Our target is transglycosylase SLT domain 1, from an uncultured Caudovirales phage.

Here is its sequence: MPAHTEAATRGDCPQHHAILKRYGLPPKIFGPIAYRESRCSFTSISAIRKSTGRPDVGLLQIQGSWKTVTHRVCRLKPNENHIVALTRPDCQLRVAAYLYADGKGLGHWRATSGTHG

And here is the starting minibinder: MKEVVKKLIEILENSPLVKYLFLELKIKDPKKKQKEIADKLIEVYEESKGKPTLEEFFEEAKKRVDLKGANIVQLLKNIYLNQ

Co-folded model of the target and the binder:
């Protein structure tokens, strides 16, 4: 079966609820966001956006531009590249948790958070 | 293993994340660099002469492939294994 069949059954990525919860990302909120952002895939990679010059990466479509944040929250060594690290599910979720806890919260996912916007 | 290398080269050539990494690293001639990396991946496979485990292949490839200090082989591995 195609991968989208797995994601299409619920629209909230239930296979990822435990890991979302582990990283402080409420599955009731972020399950549907992950479905809309990536169809539940940690390996989803967007086209390079003309407006930003950057792709979005992974389950929650983290912008590739979060270099300093990614280095900090994923505990990267100085010689590690943040773009490579962001392909790891643990790093994606650590960055997402950081962004969720900042002053914008769900504003980082305004279009897909269920409140349009 | 031949199919693995083929898919890795496809990812190398077509993934937006590889393209973005090249842009971030300011790679001057992306097509030339892609060919260099692809050739090294093929060389690692052909020199193994048979049946390395997937992990053995990636570990050897990491030793031979450099992209300005970025671990491009690890990037390819991560994309490949999560498809």
């Amino acid at each position: 079966m195609p991968a989208h069949t797995e994601a299409a059954t619920r629209g909230d990525c239930p296979q990822h609820h435990a890991i979302l919860k582990r990283y402080g990302l409420p599955p009731k909120i972020f399950g549907p966001i992950a479905y809309r952002e990536s169809r539940c895939s940690f390996t989803s990679i967007s086209a390079i956006r003309k407006s930003t010059g950057r792709p979005d990466v992974g389950l929650l479509q983290i912008q590739g531009s979060w270099k300093t944040v990614t280095h900090r929250v994923c505990r990267l060594k100085p010689n590690e590249n943040h773009i490579v690290a962001l392909t790891r599910p643990d790093c994606q979720l650590r960055v997402a948790a950081y962004l969720y806890a900042d002053g914008k919260g769900l504003g980082h996912w305004r279009a897909t958070s269920g409140t349009h916007g | 293993m031949k199919e693995v290398v083929k898919k890795l080269i496809e990812i190398l050539e077509n993934s937006p994340l590889v393209k973005y990494l090249f842009l971030e690293l300011k790679i001057k001639d992306p097509k030339k660099k892609q060919k260099e990396i692809a050739d090294k991946l093929i060389e690692v496979y052909e020199e193994s002469k048979g049946k390395p485990t997937l992990e053995e292949f990636f570990e050897e490839a990491k030793k031979r492939v450099d992209l300005k200090g970025a671990n491009i082989v690890q990037l390819l591995k991560n994309i490949y294994l999560n498809q």

Every structure and every effect on binding that follows is inferred from computational predictions, and none is measured.

We begin by comparing the binder mutant Glu24Asp, Leu25Arg, Leu75Tyr with the starting design, and its predicted binding is judged far worse. Originally, Glu24 rests against target Ile83, Leu25 grazes target Asn81, and Leu75 covers target Val84 and Thr87. The mutant cannot be placed reliably on the target, so we can't tell which mutation does the damage. We keep the starting design.

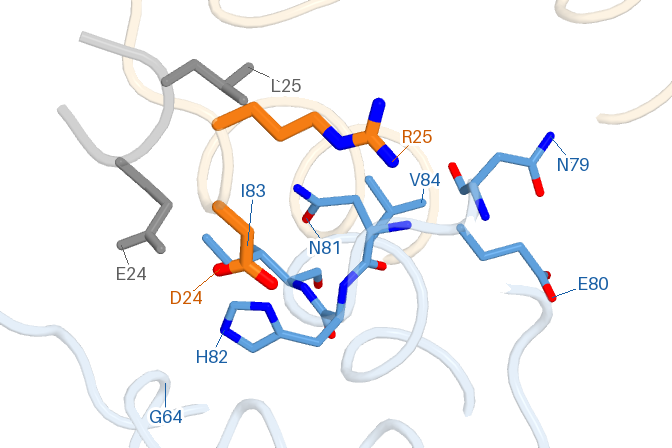
Glu24Asp and Leu25Arg are overlaid on the earlier pose near target Asn81 and Ile83, with old side chains gray, new ones orange and target residues blue. Dashes in these pictures mark polar contacts in a single prediction; the text goes by what most predictions agree on, which may be fewer bonds.

The predicted outcome of Tyr20Lys, Pro52Met and Asn82Gln is a loss of binding. Tyr20 hydrogen-bonds to target Arg54 and lies against target Pro55, Gly64 and Ile83, while Asn82 makes a backbone hydrogen bond with target Thr43. Pro52 has no steady contact. The new pose is uncertain, but a flexible lysine may be a poor substitute for a flat ring.

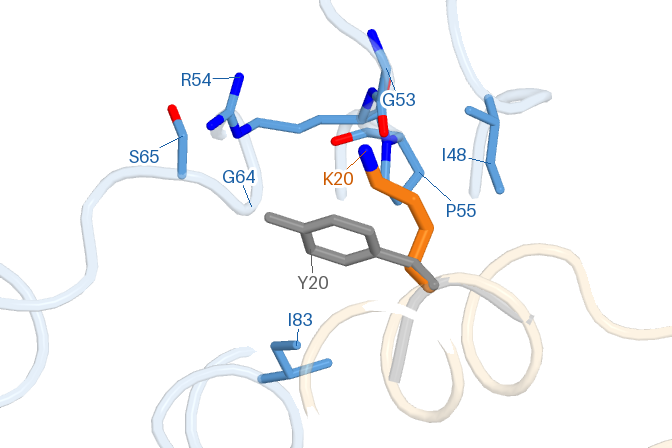
Tyr20Lys is laid onto the earlier pose beside target Arg54, Pro55 and Ile83.

With Glu24Gln, Ala70Gln and Gln83Thr, modelled affinity comes out behind the best design so far. The original residues touch the target at Ile83, Asn81 and, faintly, Thr43, respectively. Glutamine may need more room than Ala70 occupies, though without a dependable pose that remains a guess.

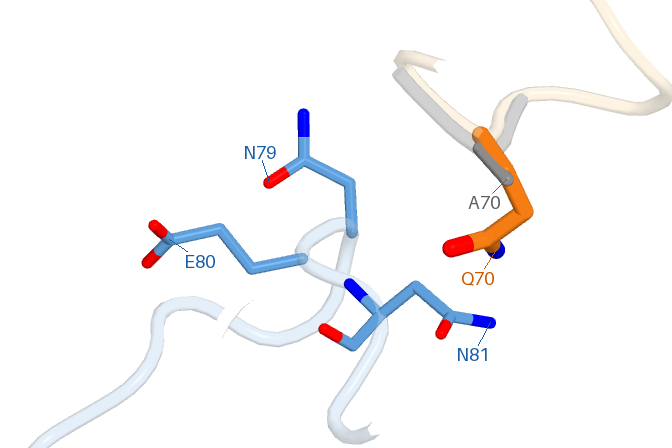
Ala70Gln is superimposed on the earlier pose near target Asn79, Glu80 and Asn81.

If we introduce Pro16Phe, Leu21Phe and Asn78Asp, we see much looser predicted binding. Pro16 fits against the target loop from Ile45 to Ala47, Leu21 meets target Ile83, and Asn78 hydrogen-bonds to target Thr87. The new contacts are unresolved. The rings could crowd the interface, and aspartate gives up asparagine's side-chain hydrogen-bond donor.

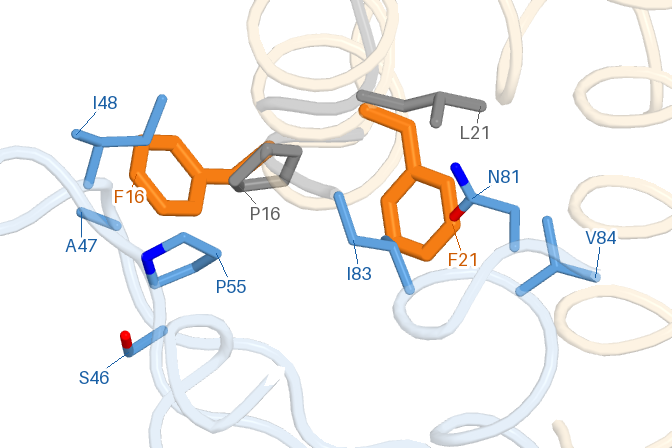
Pro16Phe and Leu21Phe appear on the earlier pose with target Ser46, Ala47 and Ile83.

The Leu21Phe, Ala70Val, Asn78Gln mutant is expected to bind the target worse. Each side chain grows, at positions that face target Ile83, Asn81 and Thr87. Glutamine keeps the amide of Asn78, but its extra carbon might spoil the hydrogen-bond geometry. We have no trustworthy pose to check that against.

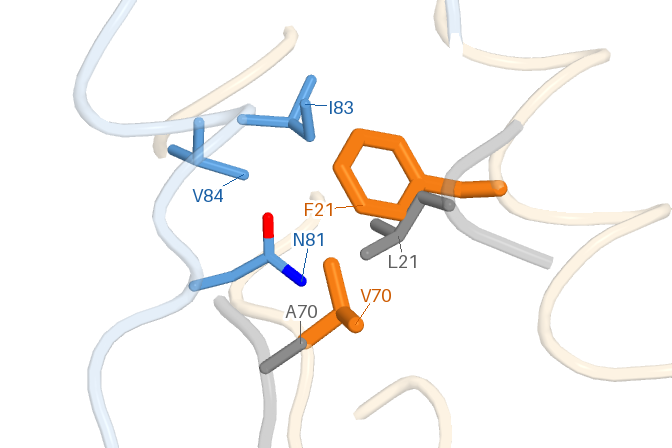
Leu21Phe and Ala70Val are shown with target Asn81, Ile83 and Val84.

We set Lys19Gly, Asn78Gln and Asn82Gln against the best design so far, and computed binding is judged worse. Glycine removes the side chain that leans on target Ile48, and it tends to destabilize helices. The amides facing target Thr87 and Thr43 both lengthen. With the mutant's placement unclear, we cannot separate these effects.

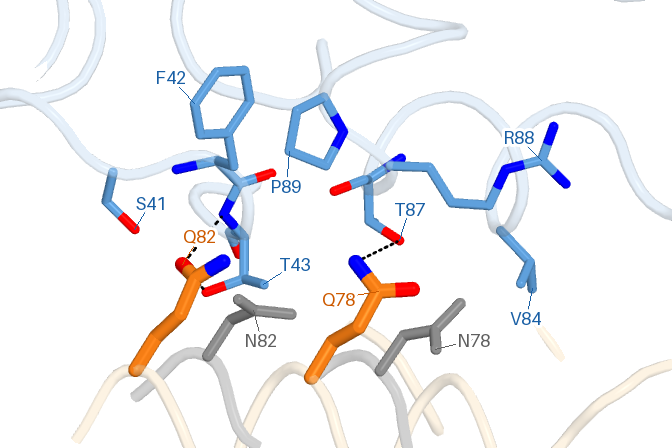
Asn78Gln and Asn82Gln are drawn with target Thr43, Thr87 and Pro89.

For Glu24Ile, Leu25Ala and Ile79Gln, the outcome is a large loss of predicted binding. Binder Ile79 makes a hydrophobic contact with target Ile45, which polar glutamine would plausibly weaken. The other mutations remove a charge beside target Ile83 and trim a side chain near target Asn81. No convincing arrangement emerges for the mutant.

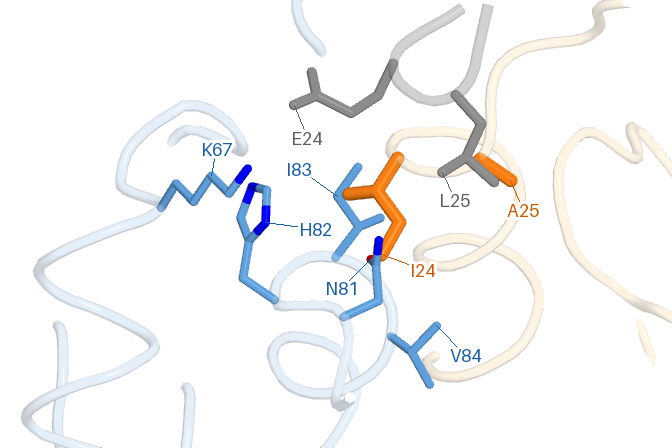
Glu24Ile and Leu25Ala are overlaid on the earlier pose near target Asn81 and Ile83.

The modelled affinity of the Tyr20Arg, Leu23Asp, Leu75Ile mutant falls behind the best design so far. Arginine would put a positive charge where tyrosine bonds to target Arg54, itself positive, so repulsion is possible, although the pose is unsettled. Leu23 only brushes target Ile48, and isoleucine changes the shape presented to target Val84 and Thr87.

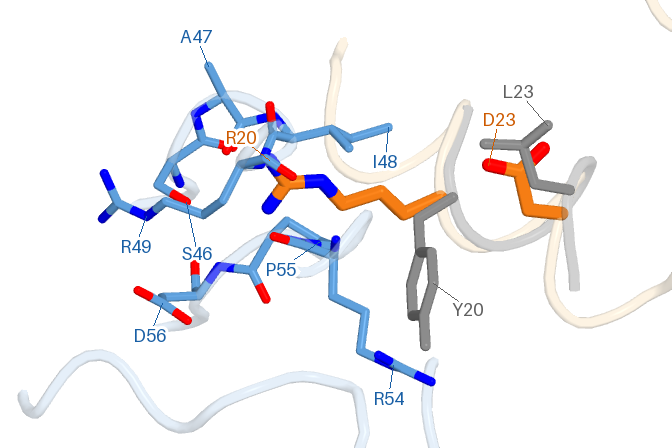
Tyr20Arg and Leu23Asp are placed on the earlier pose beside target Ile48, Arg54 and Pro55.

When we introduce Lys19Thr, Leu21Arg and Asn71Trp, the prediction is far looser binding. Leu21 against target Ile83 pairs two greasy side chains, and burying arginine there would probably be costly. We also shorten the residue on target Ile48 and add bulk where Asn71 skims target Val84. Where the new side chains settle is unknown.

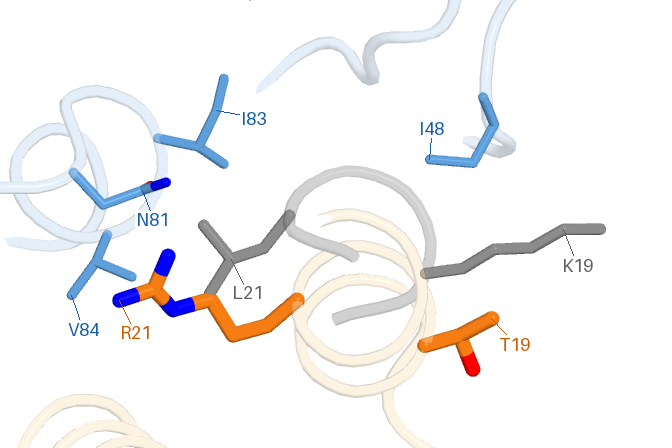
Leu21Arg and Lys19Thr are shown with target Ile48, Ile83 and Val84.

The Leu21Phe, Asn82Thr, Gln83Ile mutant is predicted to bind less well. It alters the contact with target Ile83 and both residues near target Thr43, and yields no reliable pose. Leu21Phe has now appeared in three losing mutants, which suggests a poor fit for the ring, though it always comes with other mutations.

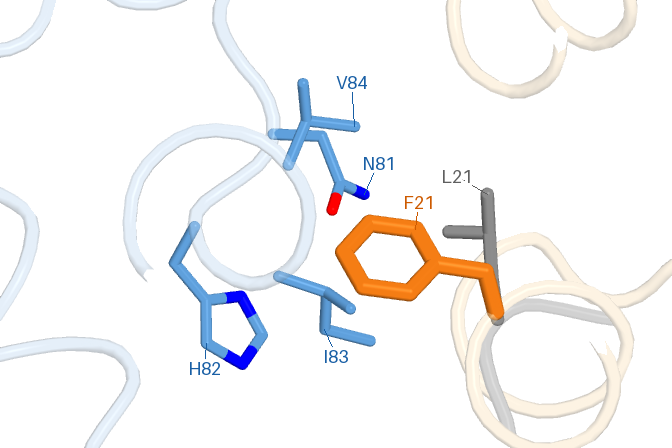
Leu21Phe is laid onto the earlier pose near target Asn81, Ile83 and Val84.

Compared with the best design so far, the Tyr20Thr, Leu21Asn, Asn82Met mutant is judged worse in predicted binding. Tyr20 and Leu21 both cover target Ile83, and small polar replacements would likely leave it more exposed. Methionine also replaces the amide beside target Thr43. The new contacts are too uncertain to read.

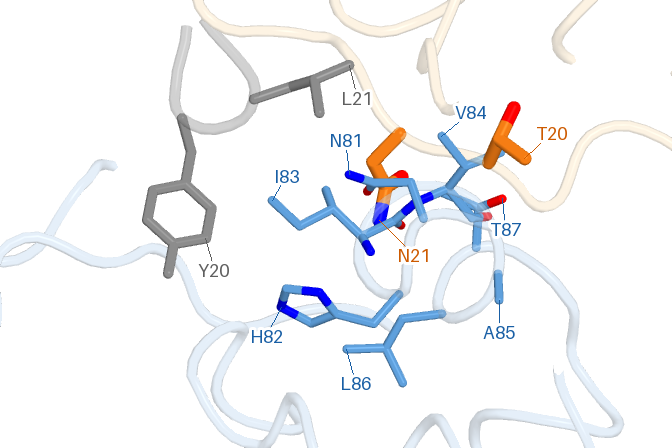
Tyr20Thr and Leu21Asn are superimposed on the earlier pose by target Ile83 and Val84.

The computed result of Leu17Gln, Tyr20Lys and Asn78Lys is a steep loss of binding. Leu17 sits among target Ile45, Val57 and Ile83, a hydrophobic setting that offers glutamine little. The lysines replace the ring beside target Arg54 and the amide bonded to target Thr87. Several contacts may fail together, and no clear pose remains.

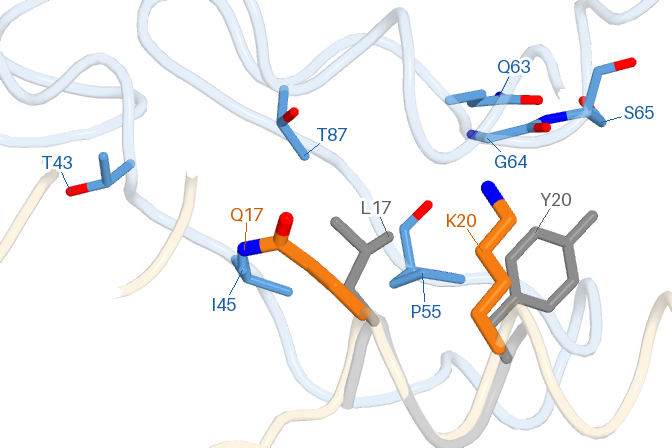
Tyr20Lys and Leu17Gln appear on the earlier pose with target Ile45, Pro55 and Gly64.

With Tyr20Gln, Leu21Lys and Ala70Ser, expected affinity comes out far behind the best design so far. Again, two residues covering target Ile83 become polar or charged, while serine adds a hydroxyl near target Asn81. Lacking a credible pose, we can only infer that the lost nonpolar surface matters. We are still working from the starting design.

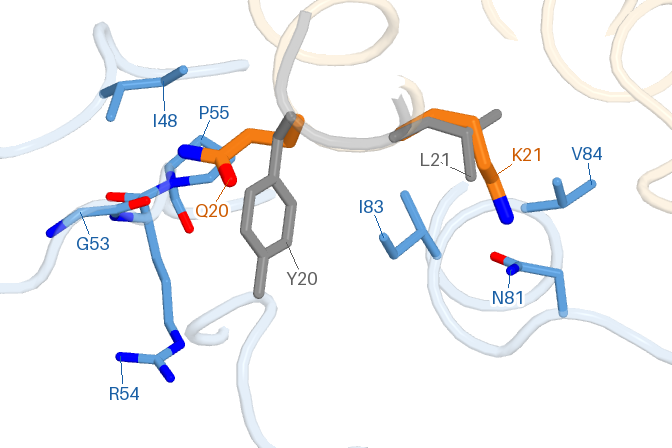
Tyr20Gln and Leu21Lys are overlaid on the earlier pose near target Arg54, Pro55 and Ile83.

If we introduce Tyr45Leu, Leu67Pro and Asn82Gln, we see much tighter predicted binding. Binder residue 82 trades its backbone hydrogen bond with target Thr43 for contact with target Pro89, and the pose shifts. Leu17 gains target Thr43, and Tyr20 gains target Ile45 and Ile48. Target Arg54 now forms a salt bridge with Glu24 in place of its hydrogen bond with Tyr20, while Asn71 and Asn78 bond to the target's backbone. In exchange, Pro16, Leu17 and Lys19 let go of target Ala47, Ile83 and Ile48, respectively.

Binder positions 45 and 67 have no steady target contact before or after, so they may act through the binder's own shape. Asn82Gln also appeared in two losing mutants, and we cannot credit any one mutation. All three carry forward in the best design so far.

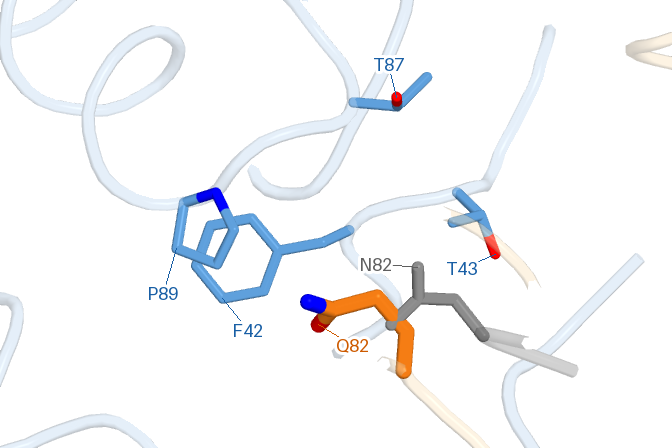
Asn82Gln is shown with target Thr43, Thr87 and Pro89.

The Tyr20Arg, Leu75Asn, Gln82Arg mutant is modelled to bind far worse than that new design. Tyr20 now nestles among target Ile45, Ile48, Pro55 and Ile83, Leu75 covers target Val84 and Thr87, and Gln82 meets target Pro89. These largely nonpolar surfaces probably suit arginines and a small amide poorly, though the mutant's own contacts are undetermined.

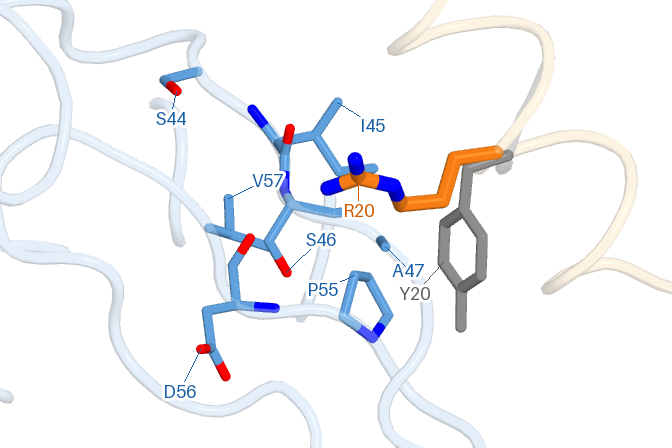
Tyr20Arg is laid onto the earlier pose near target Ile45, Ser46 and Pro55.

We compare Leu17Ile, Asn78Glu and Gln82Thr with the best design so far, and predicted binding is judged much worse. Ile17 keeps target Ile45 but loses target Thr43. Asn78 hydrogen-bonds to target Thr87 and the backbone of target Val84, whereas Glu78 simply rests on target Arg88. Thr82 gives up target Pro89 and hardly reaches target Thr43, while Leu21 picks up target Asn81. The lost hydrogen bonds are a plausible cause, since a carboxylate cannot donate as an amide does.

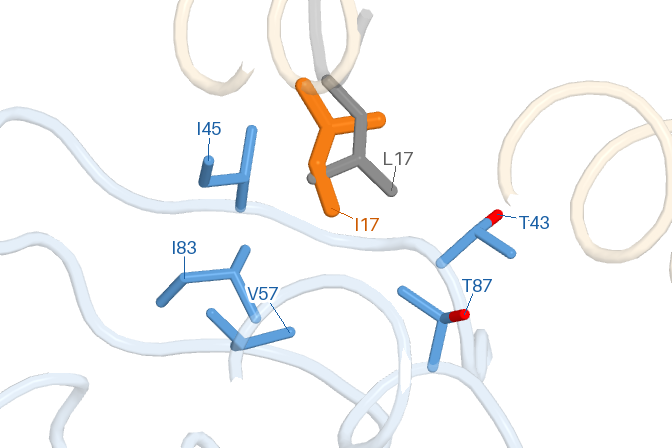
Leu17Ile is drawn with target Thr43, Ile45 and Val57.

The outcome of Tyr20Asn, Glu24Gln and Gln82Leu is a large drop in computed binding. Asparagine offers target Ile45, Ile48, Pro55 and Ile83 much less surface than tyrosine does. Neutral glutamine cannot keep the salt bridge to target Arg54, and leucine removes the amide by target Pro89. Any of these could contribute, and there is no firm pose to decide among them.

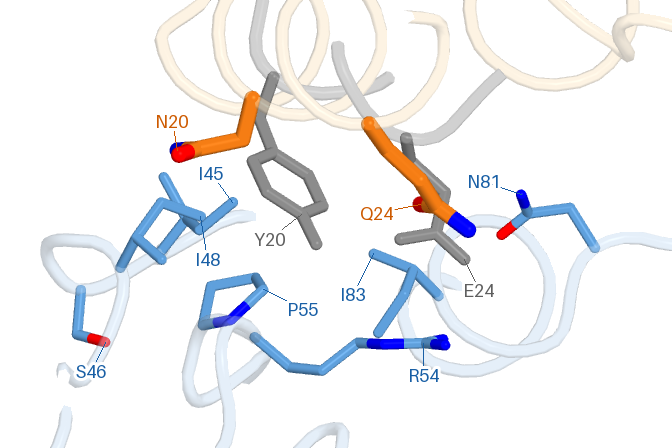
Tyr20Asn and Glu24Gln are shown with target Ile45, Arg54, Pro55 and Ile83.

The predicted affinity of the Leu17Tyr, Asn71Phe, Asn78Asp mutant trails the best design so far by a wide margin. Asn71 hydrogen-bonds to the backbone of target Asn79 and Asn81, which a phenylalanine side chain cannot do. Aspartate removes the donor facing target Val84 and Thr87, and tyrosine may crowd target Thr43 and Ile45. These are inferences from the old contacts, as the new pose is doubtful.

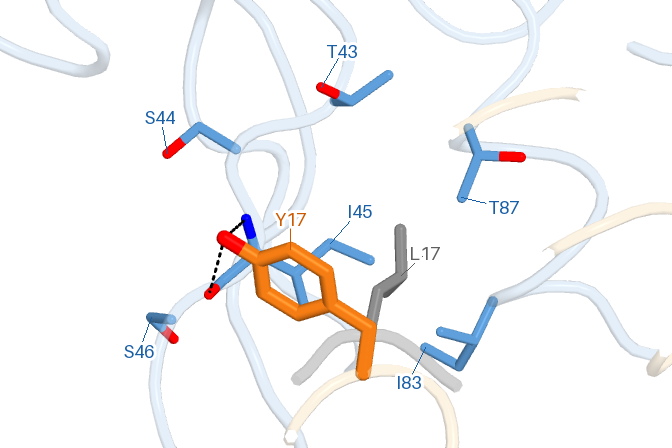
Leu17Tyr is drawn with target Thr43, Ile45 and Ile83.

If we introduce Tyr20His, Glu24Asp and Leu75Tyr, we see tighter predicted binding, and we keep all three. The pose shifts again. Where Tyr20 made only packing contacts, His20 lies along target Ile45, Ser46 and Ala47 and hydrogen-bonds to their backbone. A compact ring with polar nitrogens seems well suited to that loop. Asp24 keeps the salt bridge to target Arg54 and moves from target Ile83 to Pro55. Tyr75 still covers target Val84 and Thr87, but also reaches target Ile45 and Thr43, bonding to the latter's backbone. Meanwhile Leu21 gains target Ile45, Leu17 leaves target Thr43 and Ile45, and Asn71 loses its bond to target Asn79.

Remember that Glu24Asp and Leu75Tyr fared badly in our first mutant. There they came with Leu25Arg, on the starting design and without His20, so their value appears to depend on context.

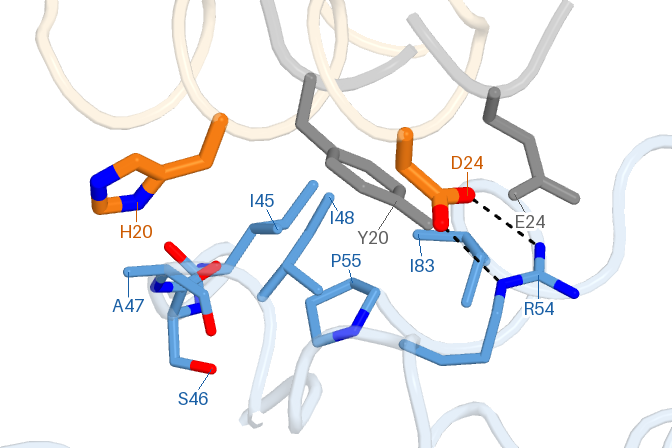
Tyr20His and Glu24Asp are shown with target Ile45, Ser46, Ala47, Arg54 and Pro55.

That gives us the best design overall, predicted to bind far better than the start, with a confidently modelled interface. It carries Tyr20His, Glu24Asp, Tyr45Leu, Leu67Pro, Leu75Tyr and Asn82Gln.

Here is its sequence: MKEVVKKLIEILENSPLVKHLFLDLKIKDPKKKQKEIADKLIEVLEESKGKPTLEEFFEEAKKRVDPKGANIVQYLKNIYLQQ

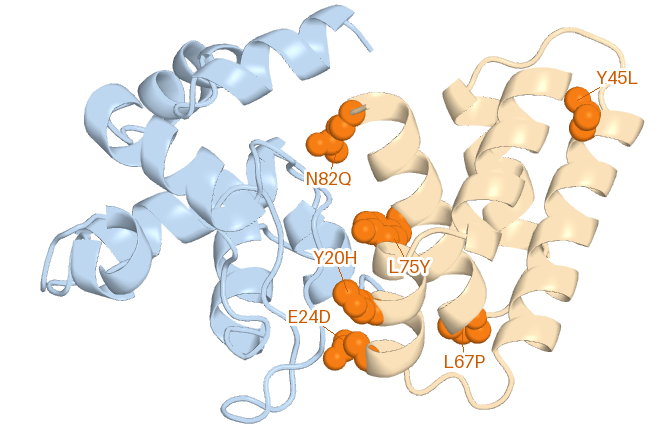
The whole final complex shows the target in pale blue and the binder in pale orange, with side chains that differ from the start as orange spheres.

So what does this target want? The predictions favor two binder helices that cover its hydrophobic side chains and hydrogen-bond to the nearby backbone. On one helix, they favor a ring at position 20, histidine in the best design, for the target's Ile45 to Ala47 loop. Beside it they favor leucine at 21 for target Ile45 and Val84, and an acid at 24 for target Arg54.

On the other helix, they favor tyrosine at 75, spanning target Thr43, Ile45, Val84 and Thr87, and isoleucine at 79 against target Thr43. Neutral amides complete that face: Asn71 by target Asn81, Gln74 on target Val84, Asn78 bonding to target Val84 and Thr87, and Gln82 touching target Thr43 and Pro89 while bonding to the backbone of target Thr87. Away from the interface, binder Leu45 and Pro67 may support the fit.

The predictions disfavor mutants with no ring at 20, a polar or bulkier residue at 21, or a charged or longer side chain at 78. Because every mutation came in a group, these preferences apply most safely in combination.